Student: Which surface of the target does the binder cover?

Tutor: The target is an AtuA-like ferredoxin-fold domain-containing protein from Algoriphagus, and the modelled site is a patch of its beta strands with the neighbouring helices. All structures and binding effects here are computed, and none is measured.

Student: The target sequence is: MKTKLSKIAHGRAGDKGNTLLLSLIPYDPLNFEKLVNYVTIERVKSHLHHQLKGEIKRFVLPELKAIQFICQDSLGTGVTTSIAMDTHGKSLSYALLEMEIEIN

The binder is a nanobody, numbered sequentially rather than by an antibody scheme, and starts as: ELQLVESGGGLVQAGGSLTVSCAASGRLSSEYAIGWSRQAPGKERELVAVIISAVVIIYADTVKGRFTISRDNAKNTLYLQMNSLKPEDTAMYYCAAARDDPGALKYWGQGTQVTVSG

Predicted complex (target, then binder):
């Protein structure tokens, strides 16, 4: 069964400098391992390839049932303002949550 | 292989303060999530605080505002400053680390005991 990530997980965005911080937390902890197995760096990069330009790191935090992505050099330099970066980060969390996943 | 050694545990009265340290055998680079977990007798181990990729700091709700995690890159050392200690904070405190993908916490120290009386 395919579903949107937004149906089964909460997403957060933040930033620090030119680095985007994306967190993914399942509403139901029983789905955590499925999220870990499905929402890989490769899938995030493919899904957001127009928006994410740099290296993506993923940290799996089982004790918090959370997945933390660190997207390095993903926000523009020069013309990007704090307001623009904040809006861009929020848009990316929404875009991540539009990912279609298969759970059973 | 990253090795982690905790120190600084001890007996402290409730309301007191204590700092525990974790010395790493290698460089604590942005490749790691590194932090502190604790385990009280008969209880499951719980995350206390973690620094992820040098940019994200997460605390358990039970310690927010009382505990501060920090690191000293020159010494390859992680610290946990514990203030306003409560008897419920009594536990073995473990330093732990994970690399990025497929990282789960993989590297563990042997722990340091913190006992809060009163």

Does D100A/G103Y improve or worsen its binding?

Tutor: It is predicted to improve it, and becomes the best design so far. The starting binder has no reliable pose, whereas this mutant settles with A100, in its CDR3 loop, against target K57 and F59. Alanine plausibly suits that ring and the lysine's hydrocarbon stem better than a charged aspartate. Y103 makes no consistent contact, but the changes come together, so neither earns sole credit.

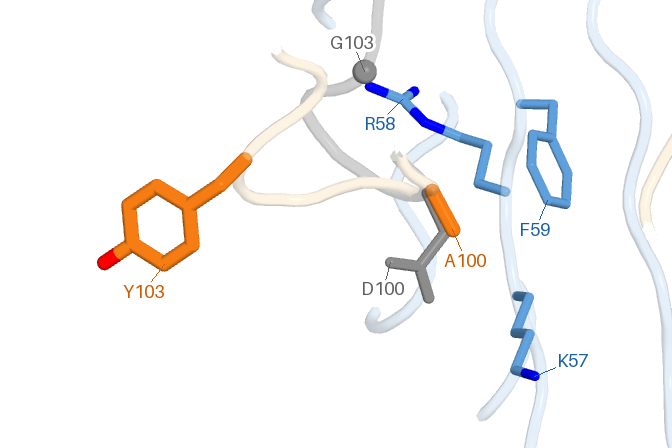
D100A/G103Y near target K57, R58 and F59, with old side chains gray, new ones orange and target residues blue. Dashes in these pictures mark polar contacts in a single prediction; the text goes by what most predictions agree on, which may be fewer bonds.

Student: How do you rate E31W/S53V?

Tutor: Very harmful, most likely, as no dependable pose remains. It removes the salt bridge from E31 in CDR1 to target K57, and puts a branched valine where S53 in CDR2 rests on target F59 and I70. Lost charge pairing or crowding could be responsible.

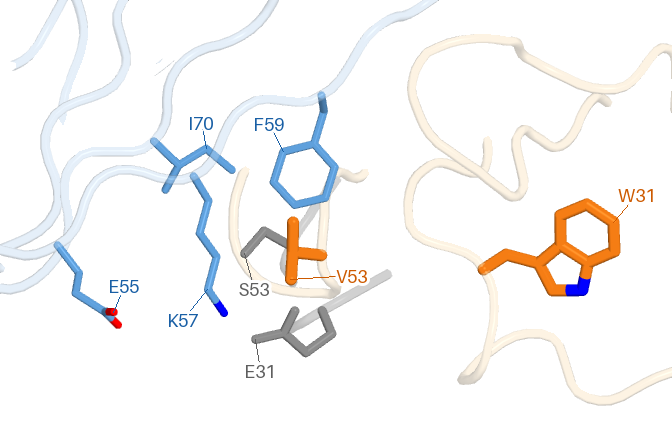
E31W/S53V with target E55, K57, F59 and I70.

Student: Should E31D/S53A bind worse than the best design so far?

Tutor: No, it is predicted to bind about the same, and is not kept. D31 preserves the salt bridge to target K57, without E31's close approach to the like-charged target E55. A53 still fits against target F59 and I70, though binder A100 slips off K57. An acid at 31 and a small residue at 53 seem sufficient here.

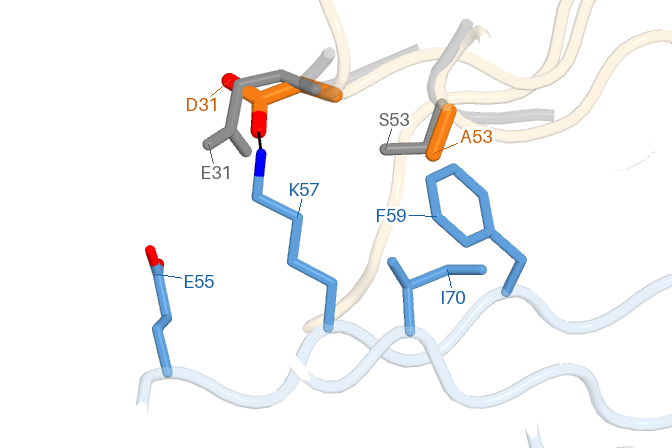
E31D/S53A with target E55, K57, F59 and I70.

Student: How would binding shift with Y32M/A100W?

Tutor: It would likely weaken sharply, and the binder can no longer be placed with confidence. Y32 in CDR1 only grazes target F59, while A100 sits directly against target K57 and F59. Tryptophan may be too large for that space, although the methionine could contribute.

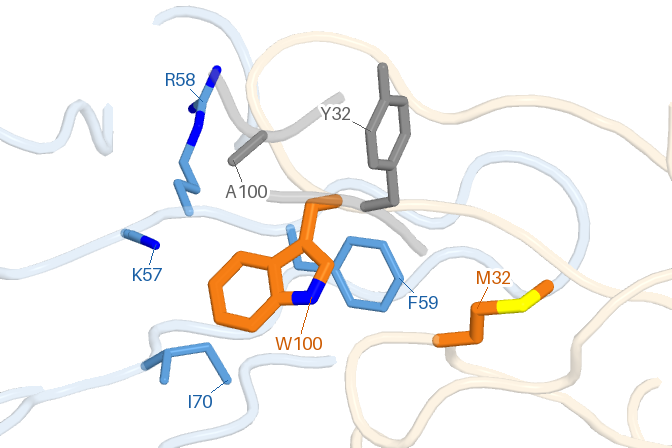
Y32M/A100W with target K57, R58, F59 and I70.

Student: Does S30E/S53T improve or worsen binding?

Tutor: It worsens it, by prediction. S30 in CDR1 hydrogen-bonds to target K57, but E30 merely brushes K57, F59 and Q72, forming no salt bridge despite its charge. T53 keeps serine's contacts with target F59 and I70, while binder S37 loses its hydrogen bond to target E63. The missing hydrogen bonds may explain the decline.

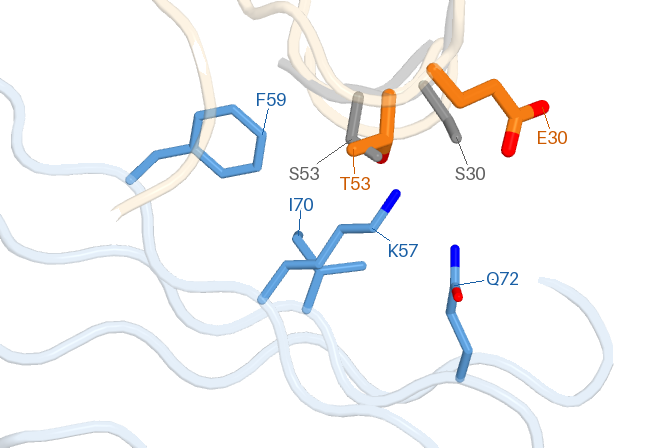
S30E/S53T with target K57, F59, I70 and Q72.

Student: What is your rating of A33P/D101S?

Tutor: Most likely very harmful, with no convincing pose. A33 in CDR1 lies against target F59, and D101 in CDR3 holds target R58 through packing, a salt bridge and a hydrogen bond between backbones. Serine cannot supply that charge, and proline may distort CDR1, so either could be at fault.

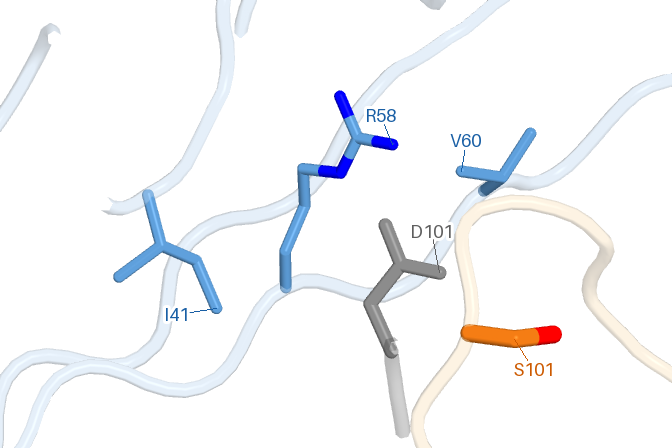
D101S laid onto the earlier design's pose, with target I41, R58 and V60.

Student: Would you expect I52L/V55I to bind worse than the best design so far?

Tutor: No, I expect about the same, so it is set aside. In CDR2, L52 retains target F59 and Q68 but gives up L61, and I55 leans on target K16 as valine does. Binder I58 also loses target L64. These similar hydrophobic side chains appear tolerated.

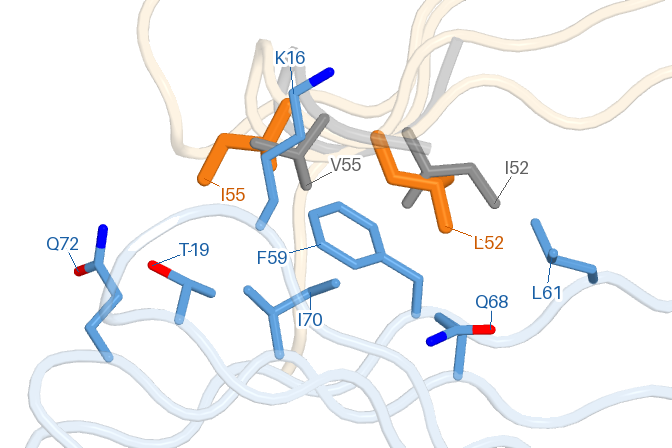
I52L/V55I with target K16, T19, F59, L61, Q68, I70 and Q72.

Student: What happens to binding if the binder takes on A54N/L105P?

Tutor: It probably strengthens, and this mutant becomes the best design so far. Neither position 54 in CDR2 nor 105 in CDR3 touches the target consistently, before or after, and binder A100 loses its contact with target K57. The contacts do not explain the gain.

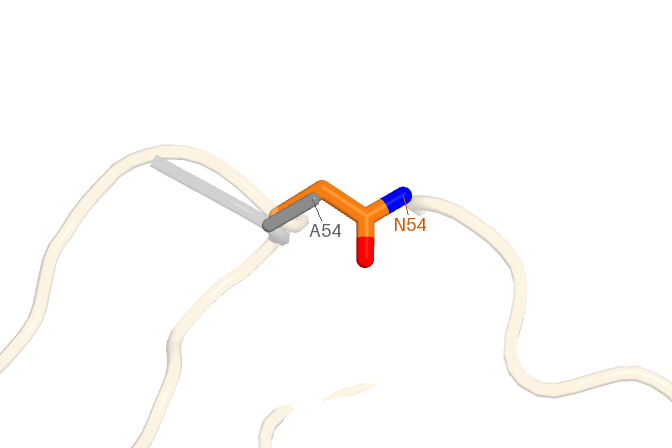
A54N, with no target residue close enough to be drawn.

Student: Does A33G/I52L help or hurt binding?

Tutor: Neither; it looks neutral in the prediction and is not adopted. Without alanine's methyl group, G33 hardly reaches target F59. L52 trades target L61 for I70. Binder V56 gains target I70 as S53 and V55 lose it, and binder I58 moves from target L64 to Q68. Gains and losses may cancel.

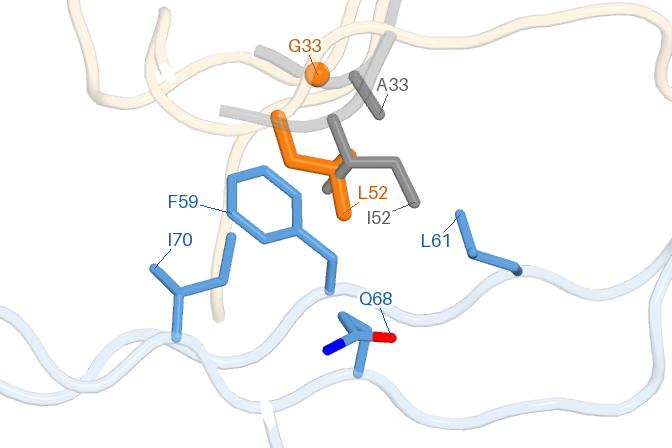
A33G/I52L with target F59, L61, Q68 and I70.

Student: How would you rate A33G/P102G?

Tutor: Harmful, most likely. G33 again loosens the contact with target F59. In CDR3, P102 has no lasting contact, and G102 only skims target R58 and V60. The glycines may add flexibility with too little new contact to compensate.

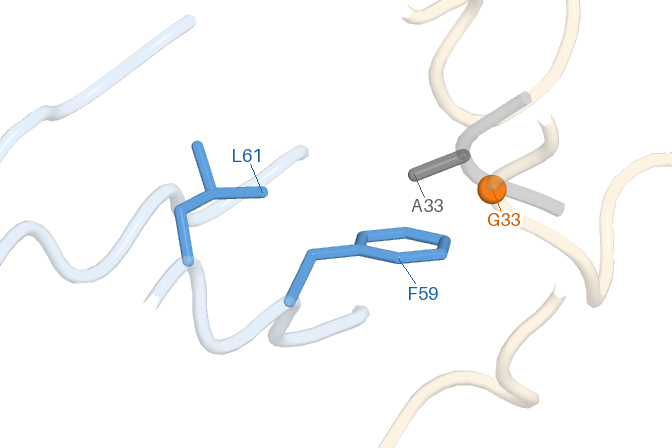
A33G with target F59 and L61.

Student: Should P102G/A104W bind worse than the best design so far?

Tutor: No, it is predicted to bind better, and both changes carry forward. Neither old residue engages the target steadily. Now G102 and W104 each form a backbone hydrogen bond with the backbone of target V60, and W104 rests on target L61. Nearby contacts rearrange, including a backbone hydrogen bond from binder L47 to target E63. Glycine may let CDR3 align with the target strand while tryptophan covers the leucine. Since P102G also appears in the previous mutant, its value seems to depend on context.

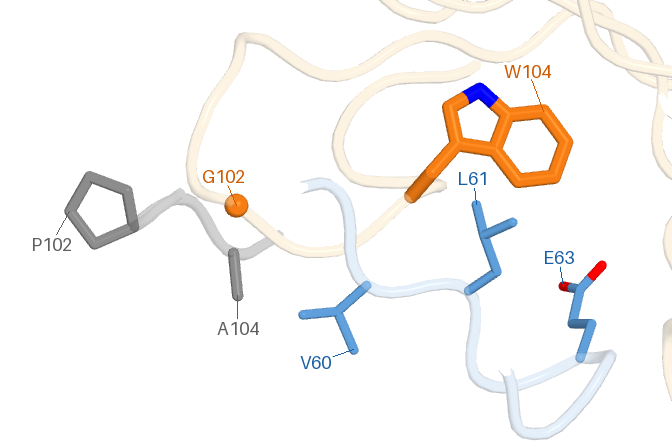
P102G/A104W with target V60, L61 and E63.

Student: How would binding respond to R99Y/P105R?

Tutor: It would likely weaken greatly. Either residue at 99 only grazes target F59. R105 turns proline's faint contact with target E63 into a salt bridge, but binder D101 loses a hydrogen bond to the backbone of target R58, and binder V55 leaves target I70. The size of the drop is hard to explain from contacts; perhaps the old residues support CDR3's shape.

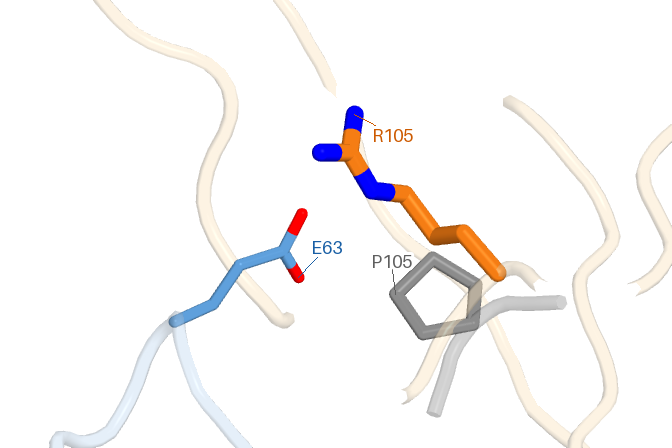
P105R with target E63.

Student: Is binding better or worse with E31Y/V56Y?

Tutor: Worse, as modelled. Y31 makes no stable contact, so the salt bridge to target K57 disappears. Y56 meets target L21 as valine does, but binder I52 comes away from target L61, Q68 and I70. New packing by binder Y32, R45 and L47 apparently fails to make up for this.

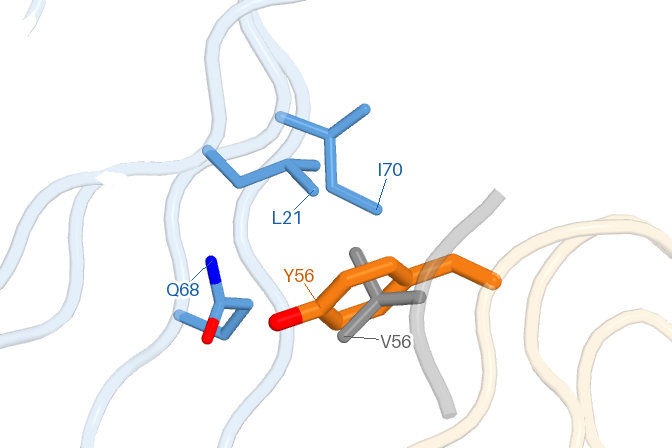
V56Y with target L21, Q68 and I70.

Student: How does L28I/I52L rate?

Tutor: Beneficial, most likely, making it the best design so far. Position 28 in CDR1 has no steady contact either way. L52 keeps target F59, Q68 and I70 but drops L61. Binder S53 regains target F59, V56 gains target I70, and V55 shifts from I70 to target T19, although D101 loses a hydrogen bond to target R58's backbone. CDR2 may sit better, but earlier mutants containing I52L look neutral, so leucine alone cannot take the credit.

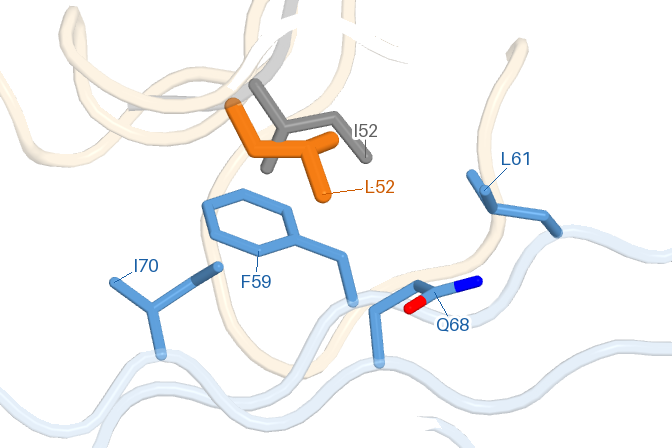
I52L with target F59, L61, Q68 and I70.

Student: Is S53A/G102P expected to bind worse than that design?

Tutor: Yes, it is predicted to be worse. A53 keeps target F59 but loses I70, and binder E31 stops packing against target K57. P102 forfeits glycine's backbone hydrogen bond with target V60. Proline restricts the backbone and has no amide hydrogen, making it the likelier cause, especially as S53A is tolerated alongside E31D.

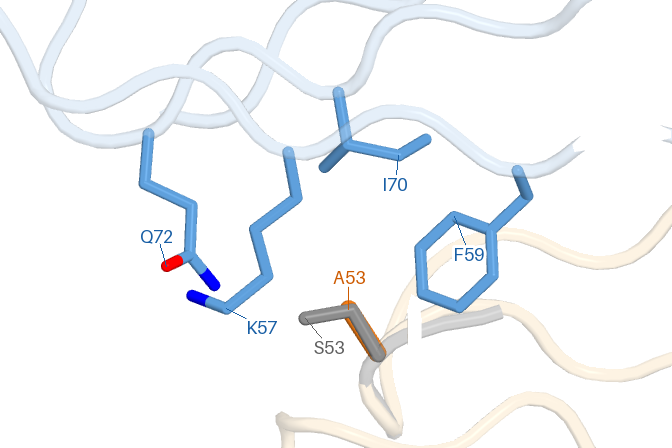
S53A with target K57, F59, I70 and Q72.

Student: How would binding shift with V56L/Y103R?

Tutor: It would probably not shift, so neither change is kept. By now Y103 hydrogen-bonds to target E33 and lies against E33, V36, V60 and P62. Arginine forms a salt bridge with E33 and retains V60 and P62, but not V36. L56 exchanges target L21 and I70 for Q68. With other contacts coming and going, it looks like an even trade.

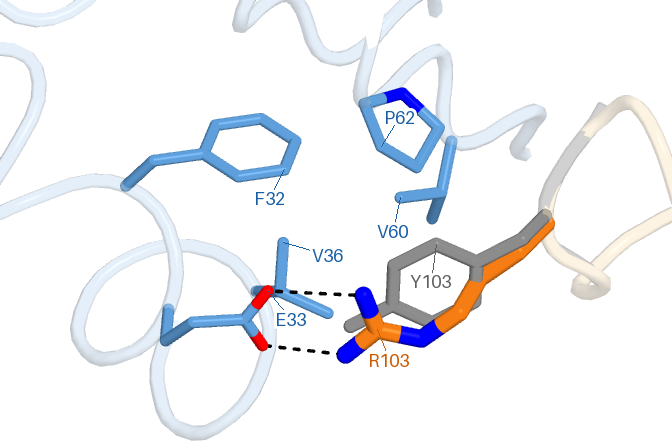
Y103R with target F32, E33, V36, V60 and P62.

Student: Which design is best overall?

Tutor: The one combining D100A/G103Y, A54N/L105P, P102G/A104W and L28I/I52L. It has a confidently modelled interface and is predicted to bind far better than the start.

Its sequence is: ELQLVESGGGLVQAGGSLTVSCAASGRISSEYAIGWSRQAPGKERELVAVILSNVVIIYADTVKGRFTISRDNAKNTLYLQMNSLKPEDTAMYYCAAARADGYWPKYWGQGTQVTVSG

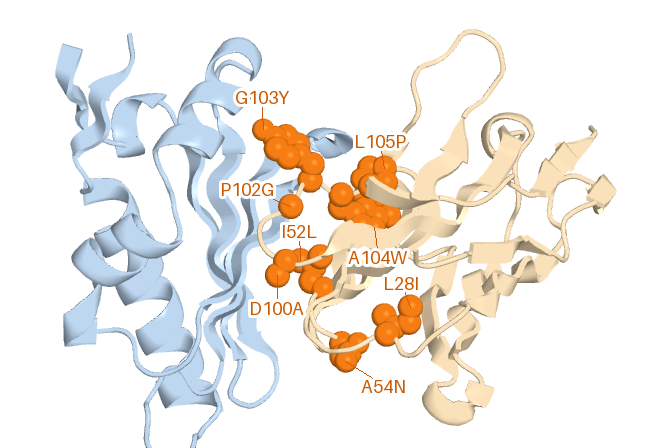
The whole final complex, with the target pale blue, the binder pale orange and side chains that differ from the start as orange spheres.

Student: So what does this target want from a binder?

Tutor: The predictions favor a CDR3 whose backbone pairs with target R58 and V60. That goes with a small A100, an acidic D101 facing R58, a flexible G102, and an aromatic W104 over target L61. Binder Y103 reaches the helix bearing target E33, where arginine also seems acceptable.

Around target F59 and I70, they favor small binder residues at 33 and 53 and aliphatic ones at 52 and 56, with an acid at 31 for target K57. The binder's framework adds S37 and L47 near target E63.

They disfavor mutants with bulky aromatics at 31 or 100, branching at 53, proline at 33 or restored at 102, or no acid at 101, though each is judged alongside another change. And as R99Y/P105R shows, a new salt bridge need not mean better predicted binding.